# Binding a helical face of a YfcL family protein

A glycine lies among the aromatic and aliphatic residues on one face of the YfcL family protein from *Pistricoccus aurantiacus*. Having no side chain, it leaves room for a partner to approach the helix backbone. This face was the target of a 65-residue minibinder. All structures and binding effects described here came from computational prediction, and none from experiment.

Target sequence: MSHPQRCEPIIRHVKISFQDTGDHDTMTDPLADRAAAIHEALRHMENHADEDQLFALGYLIPQVPLVMEMAEYEPENVEPEDFDALFAEWLEGTFAEDAMSPQDRGQILMLWLEACQLADAA

Starting binder: QEEERLAKRLSEFSRFVARKLRRLIRTPSGSKIYRVLQAFFAEVLRFLKRFEKRLKKKKKKKKKQ

Predicted structure:
């Protein structure tokens, strides 16, 4: 039944929603905290980016706050790693929408993974 | 050659922004659309300044050589 070597989507408690529900500020938010850490890591990486890396960061960074504004979840039901899974799924969809070349997909994913690692160390 | 590559990447970034904007404005959701657009475009504007600043630097370097 399950995929033994693949992690199940951690995002089962997080949905993308276009509707404004507006009533959530009670406790710590592990998803938002992870998103903020990754966002900061990506911004730090800009300082040494070449032209291809700058494009890849420009593709990644605006979508971080976009995804967080669209995410619906209950903070008590999520873990920080749920953001990583959510954003990775969003990114695959965006690659398809934009007909992104395999080379650019690879570079974007590499920088994404680097940002996740930097956020882990923080 | 490097200036040309940077200009190409700026063009690709602009096309990405245009496609995303087109998608976002076709799925409105009351006040949420304003928060979504503001969140996305704050970063877009910051990156446009970054690209332009790099193009300026490359032009100055080319002129000096």
């Amino acid at each position: 039944m399950s995929h033994p070597q693949r992690c199940e989507p951690i995002i089962r408690h997080v949905k993308i929603s276009f509707q404004d529900t507006g009533d959530h500020d009670t406790m710590t938010d592990p998803l938002a905290d992870r998103a903020a850490a990754i966002h900061e890591a990506l911004r730090h990486m800009e300082n040494h980016a070449d032209e291809d890396q700058l494009f890849a960061l420009g593709y990644l960074i605006p979508q971080v706050p976009l995804v967080m504004e669209m995410a619906e979840y209950e903070p008590e039901n999520v873990e920080p790693e749920d953001f990583d899974a959510l954003f990775a799924e969003w990114l695959e969809g965006t690659f398809a929408e934009d007909a992104m070349s395999p080379q650019d997909r690879g570079q974007i994913l590499m920088l994404w993974l680097e940002a996740c690692q930097l956020a882990d160390a923080a | 050659q490097e200036e040309e590559r940077l200009a190409k990447r700026l063009s690709e970034f602009s096309r990405f922004v245009a496609r995303k904007l087109r998608r976002l404005i076709r799925t409105p959701s009351g006040s949420k659309i304003y928060r979504v657009l503001q969140a996305f475009f704050a970063e877009v504007l910051r990156f446009l300044k970054r690209f332009e600043k790099r193009l300026k630097k490359k032009k100055k370097k080319k002129k000096k050589q």

The binder presented two helices, with Phe13 on the first and Phe47 on the second both meeting that glycine, the target's Gly58. In each round, a script edited the best design so far.

## The nonpolar centre and its charged borders

In the presence of Phe13Val + Leu24Phe + Phe51Ala, the first round's edits, predicted binding appeared greatly diminished. On the first helix, Val13 kept target Phe55 but no longer reached Gly58, while Phe24 added target Met70 to the existing Leu66 contact. On the second, Ala51 lost target Leu54. Removing two rings probably outweighed adding one, although no edit was isolated.

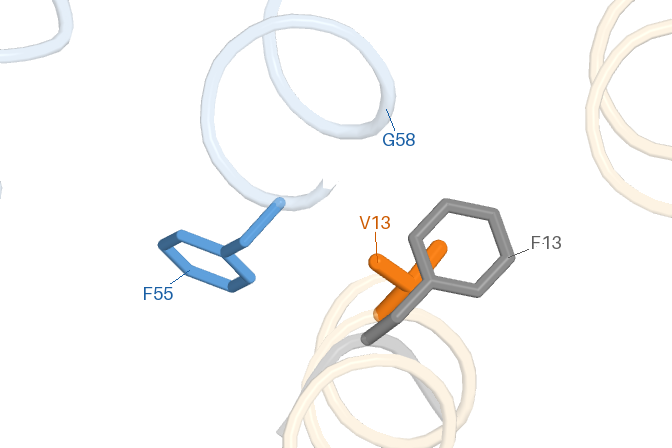
Phe13Val near target Phe55 and Gly58, with the old side chain gray, the new one orange and target residues blue. Throughout, dashed lines are the polar contacts of just the one model drawn; the description keeps to bonds found in a majority of the models.

For Lys20Arg in round two, the forecast was much worse binding. The first-helix lysine had touched target Leu66, hydrogen-bonded to Thr94 and paired with Glu97. Arginine kept Leu66 and Glu97 and added bonds to target Gln63 and Asp98, but only rested against Thr94. Binder Phe51 also lost target Leu54. The larger headgroup may have disturbed the fit, though the contacts offered no clear explanation.

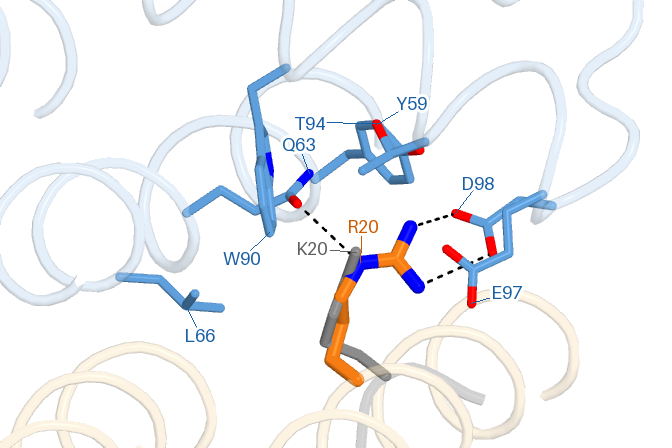
Lys20Arg among target Gln63, Leu66, Thr94, Glu97 and Asp98.

In round three, the modelled affinity of Arg9Leu + Phe47Pro + Lys58Arg declined steeply, and the variant could not be placed reliably. Binder Arg9 had formed salt bridges with target Asp52 and Asp104, and Lys58 with target Glu51. Phe47 had lain against target Glu46, Leu54, Leu57 and Gly58. Proline was the likeliest culprit, since it removes that ring and interrupts helical hydrogen bonding.

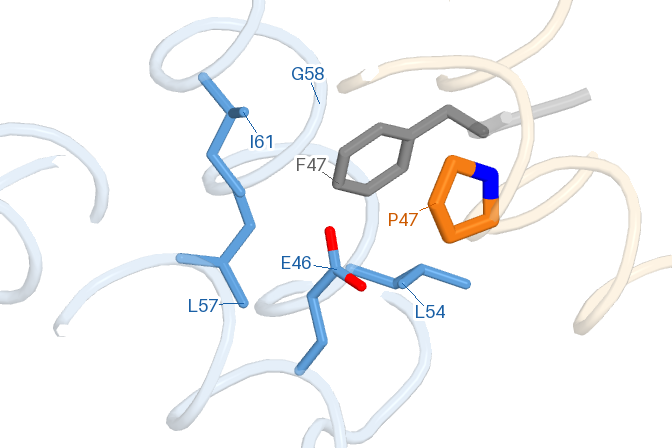
Phe47Pro, laid onto the earlier design's pose, with target Glu46, Leu54, Leu57 and Gly58.

Round four's Arg5Tyr + Arg35Met + Arg46Thr form was predicted to perform far worse than the best design so far. Tyr5 replaced a salt bridge to target Asp52 with a hydrogen bond, and Met35 met target Glu69 without a complementary charge. Thr46 escaped the like charge of target Arg43 but gave up the bridge to target Glu46. Together, these changes suggested that the acidic border rewarded positive partners.

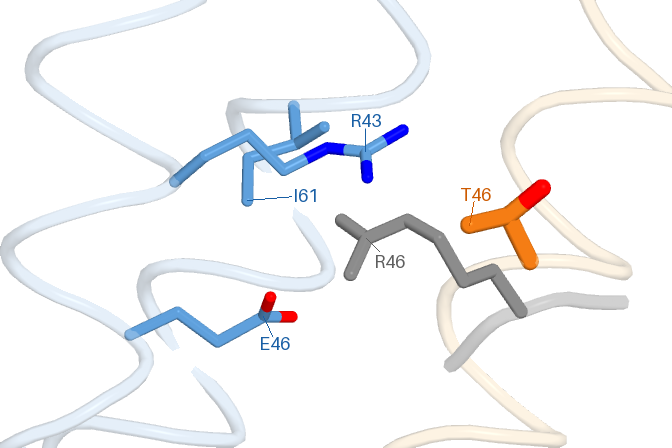
Arg46Thr beside target Arg43 and Glu46.

With Phe16Met applied in round five, binding was expected to fall sharply. The first-helix ring had spanned target Tyr59 and Gln63, whereas methionine retained only Tyr59. Nearby, binder Lys20 lost target Leu66 and switched from Glu97 to Asp98. The flexible chain apparently filled this space less well.

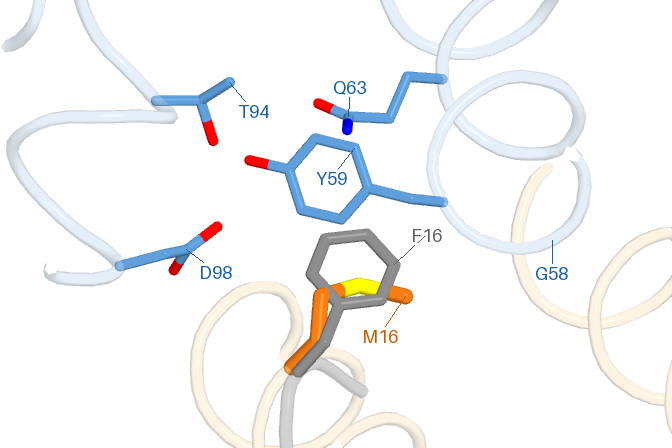
Phe16Met near target Tyr59, Gln63 and Asp98.

Under Glu43Asp, in round six, computed binding appeared much weaker. From the second helix, glutamate had hydrogen-bonded to target His39, paired with Arg43 and touched Ile61, Pro62 and Pro65. Aspartate, one methylene shorter, lost both the salt bridge and Pro65. Since the charge was unchanged, reach seemed to matter. Every round to this point had left the starting design in place.

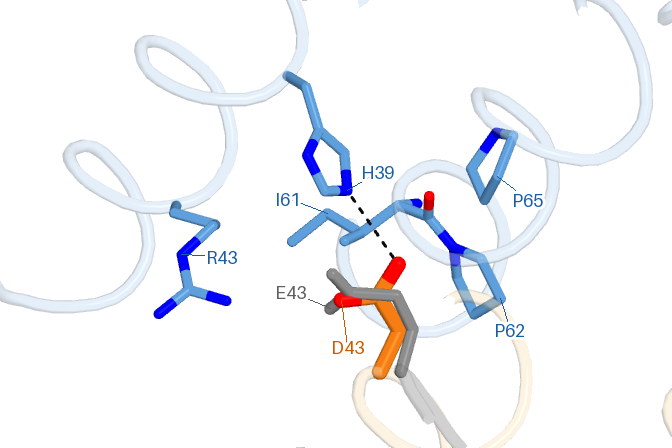
Glu43Asp with target His39, Arg43, Ile61, Pro62 and Pro65.

## The loop and the ends of the interface

The prediction for Pro28Leu in round seven was better binding, and the edit was carried forward. Proline, in the loop between the binder's helices, had made no stable contact, and leucine only grazed target Met70. Farther away, binder Arg50 gained target Leu54 and lost a hydrogen bond to Asn47. These changes hardly explained the gain, which may have reflected a freer loop backbone.

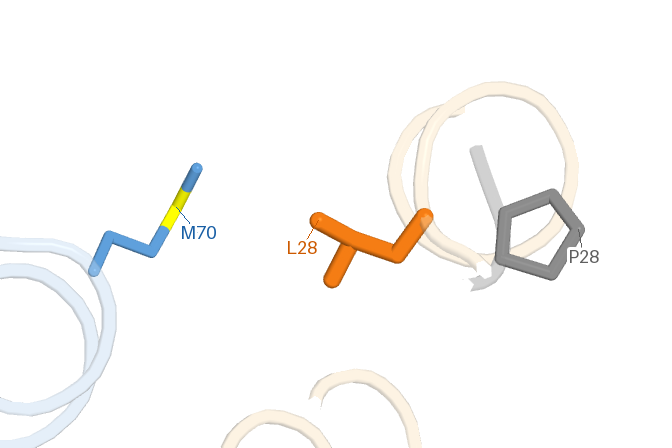
Pro28Leu near target Met70.

In round eight, the simulated affinity of Leu6Lys fell far below that of the best design so far, and the edit was dropped. Near the start of the first helix, lysine kept leucine's contact with target Glu51 and added a salt bridge. However, binder Arg9 rested less closely on target Asp52, Lys20 lost a bond to target Gln63, and Phe47 lost target Glu46. An exposed ion pair competes with water and perhaps could not offset those shifts.

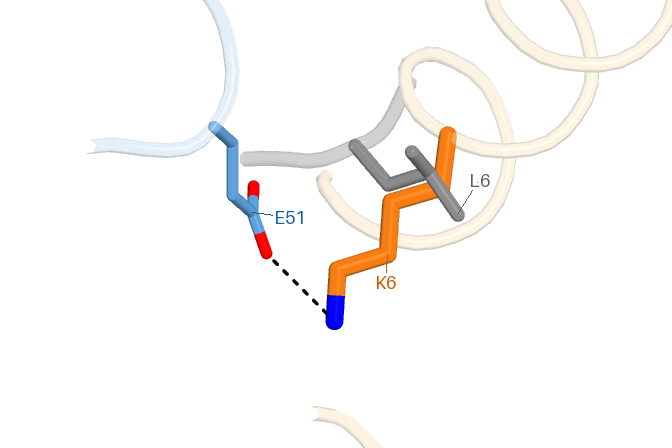
Leu6Lys beside target Glu51.

The Lys32Glu + Val44Ala + Arg54Leu form of round nine performed better in the model and became the best design so far. All three positions lay on the second helix. Lys32 had engaged target Met70 and Glu72, whereas Glu32 paired with Arg12 in a target loop. Ala44 preserved the contact with target Pro62. Binder Leu54 gave up arginine's hydrogen bonds to the backbone of target Glu46 and Ala49, and only brushed the surface.

Elsewhere, binder Leu24 gained target Met70 and Phe51 gained target Phe55, while binder Leu6 and Arg9 lost target Glu51 and Asp52, respectively. The new charge pair and added nonpolar contact were both plausible causes, but no single edit could be credited.

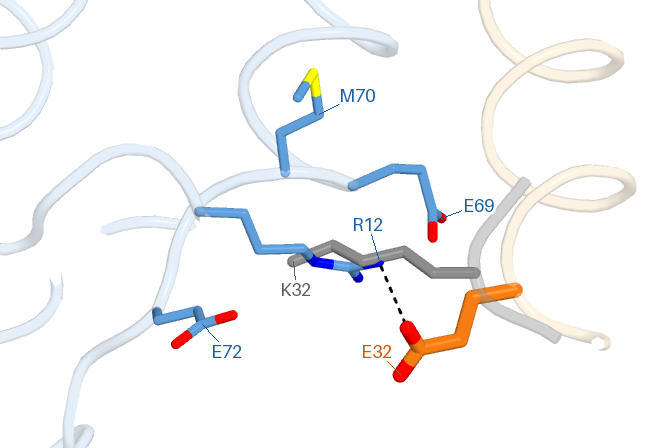
Lys32Glu among target Arg12, Met70 and Glu72.

## The aromatic positions and their neighbours

With Phe16Ile + Phe40Tyr + Arg50Lys in round ten, binding was expected to stay about level, and the edits were not retained. Ile16 kept target Tyr59 and traded Gln63 for Phe55 and Asp98. On the second helix, Tyr40 picked up target Gln63 while holding Pro62 and Leu66, and Lys50 preserved the salt bridge to target Glu46. Tyrosine may have covered what isoleucine vacated.

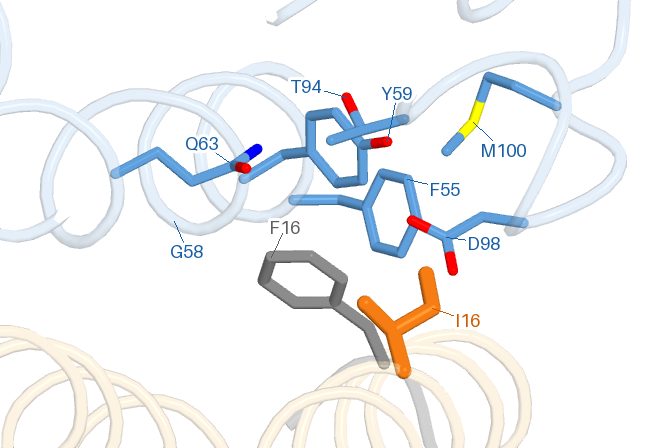
Phe16Ile with target Phe55, Tyr59, Gln63 and Asp98.

Given Phe16Ile + Ala39Ile + Phe47Ala in round eleven, predicted binding appeared severely reduced. Ile16 touched target Phe55 and Tyr59, and Ile39 extended from target Pro65 to Glu69. Ala47 kept only a faint contact with target Gly58, abandoning Glu46, Leu54, Leu57 and Ile61. That vacancy was the probable cause, although Ile16 also lacked its earlier companion, Tyr40.

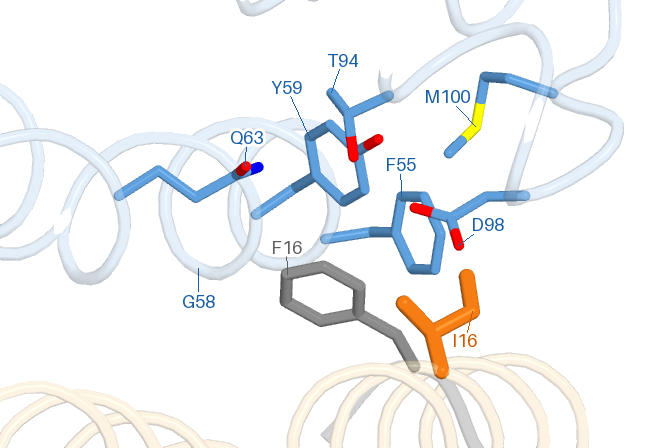
Phe16Ile near target Phe55, Gly58, Tyr59 and Gln63.

Round twelve's Phe13Val + Leu24Phe + Glu43Leu came out as likely to bind far worse, with no dependable bound arrangement. The first two edits had already featured in round one's decline. Leucine at binder position 43 could supply neither glutamate's hydrogen bond to target His39 nor its salt bridge to Arg43, which may have compounded the problem.

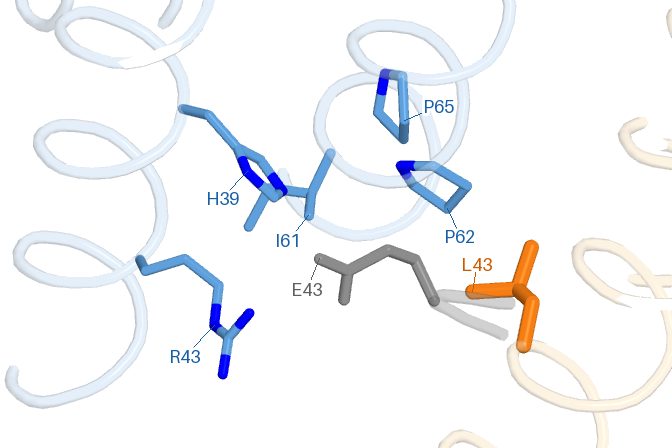
Glu43Leu, superimposed on the earlier design's pose, with target His39, Arg43, Ile61 and Pro62.

In round thirteen, the computed affinity of Phe13Tyr was on a par with the best design so far, which remained in place. Unlike valine, tyrosine kept both target Phe55 and Gly58, and it added a hydrogen bond to the glycine's backbone. The ring seemed to be the useful feature, with the new bond perhaps only repaying the hydroxyl's loss of water.

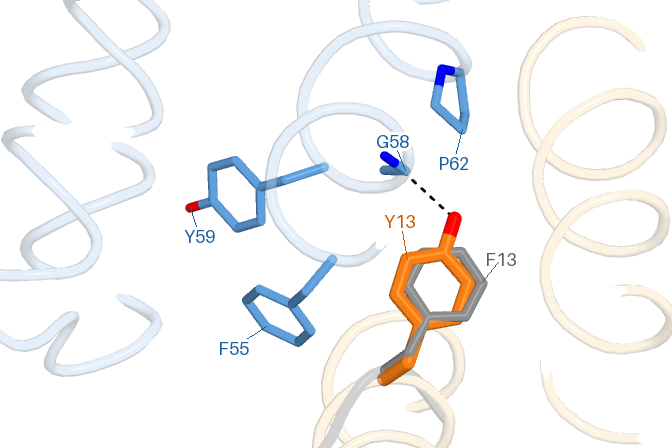
Phe13Tyr against target Phe55 and Gly58.

The Arg50Lys form, tested alone in round fourteen, was predicted to perform about equally well and was not adopted. Lysine lost arginine's hydrogen bond to the backbone of target Glu46 but kept the salt bridge and the contact with target Leu54. A long, positive side chain appeared sufficient.

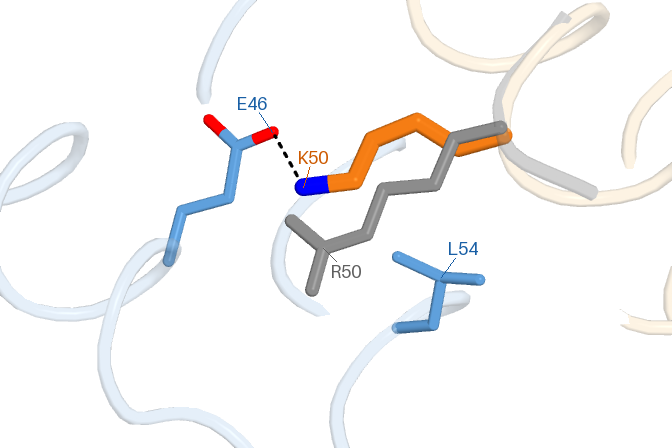
Arg50Lys with target Glu46 and Leu54.

When round fifteen applied Phe13Tyr + Arg46Glu + Arg50Lys, modelled binding stayed essentially flat, and nothing was carried forward. Tyr13 repeated its backbone bond to target Gly58. Binder Glu46 now paired with target Arg43 instead of target Glu46, while Lys50 kept its bridge but lay near the like charge of target Arg43. Position 46 apparently could serve either of the target's adjacent charges.

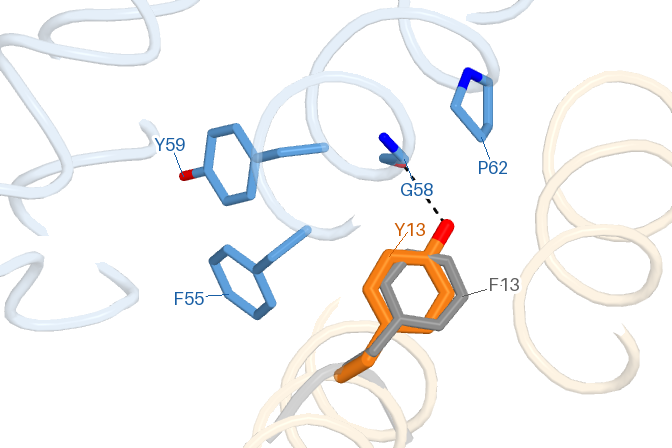
Phe13Tyr with target Phe55, Gly58, Tyr59 and Pro62.

In the presence of Arg9Ile + Phe16Leu + Lys58Tyr, in round sixteen, predicted binding appeared diminished. Ile9 retained target Phe55 but lost the salt bridge to Asp104, and Tyr58 exchanged a bridge to target Glu51 for a hydrogen bond. Leu16 made the contacts that isoleucine had in round ten, again missing target Gln63. The lost charges, the lost ring or both could have been responsible.

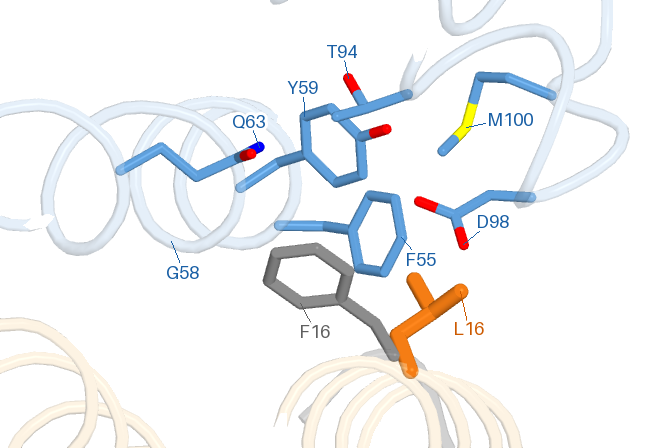
Phe16Leu among target Phe55, Tyr59, Gln63 and Asp98.

## The interface as a whole

The best design overall came from round nine and carried Pro28Leu + Lys32Glu + Val44Ala + Arg54Leu. It was predicted to bind far better than the starting design, with a confidently modelled interface.

Final binder: QEEERLAKRLSEFSRFVARKLRRLIRTLSGSEIYRVLQAFFAEALRFLKRFEKLLKKKKKKKKKQ

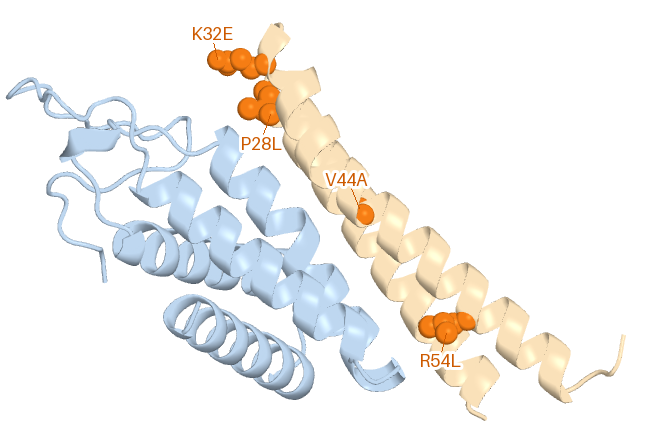
The final complex, with the target pale blue, the binder pale orange and side chains that differ from the start as orange spheres.

The predictions favored an aromatic centre: binder Phe13 or Tyr13 over target Phe55 and Gly58, Phe47 over target Leu54 to Ile61, and Phe16 against target Tyr59 and Gln63. Isoleucine at 16 was tolerated only in the variant containing Tyr40. Binder Leu24, Phe40 and Phe51 extended the nonpolar surface, and alanine sufficed at 44.

Around this centre, the model preferred precise side chains at two binder positions: lysine at 20 for target Thr94 and Glu97, and glutamate at 43 for target His39 and Arg43. Either lysine or arginine served at 50, and either arginine or glutamate at 46. Leucine was favored over proline at 28, and the combination containing Glu32, opposite target Arg12, was also favored.

The predictions argued against shrinking the central rings, placing proline within a helix, using methionine at 16 or lysine at 6, and stripping several positive charges from the target's acidic border, although some of this evidence came only from combined edits. An added polar bond was not, by itself, a dependable sign of better predicted binding.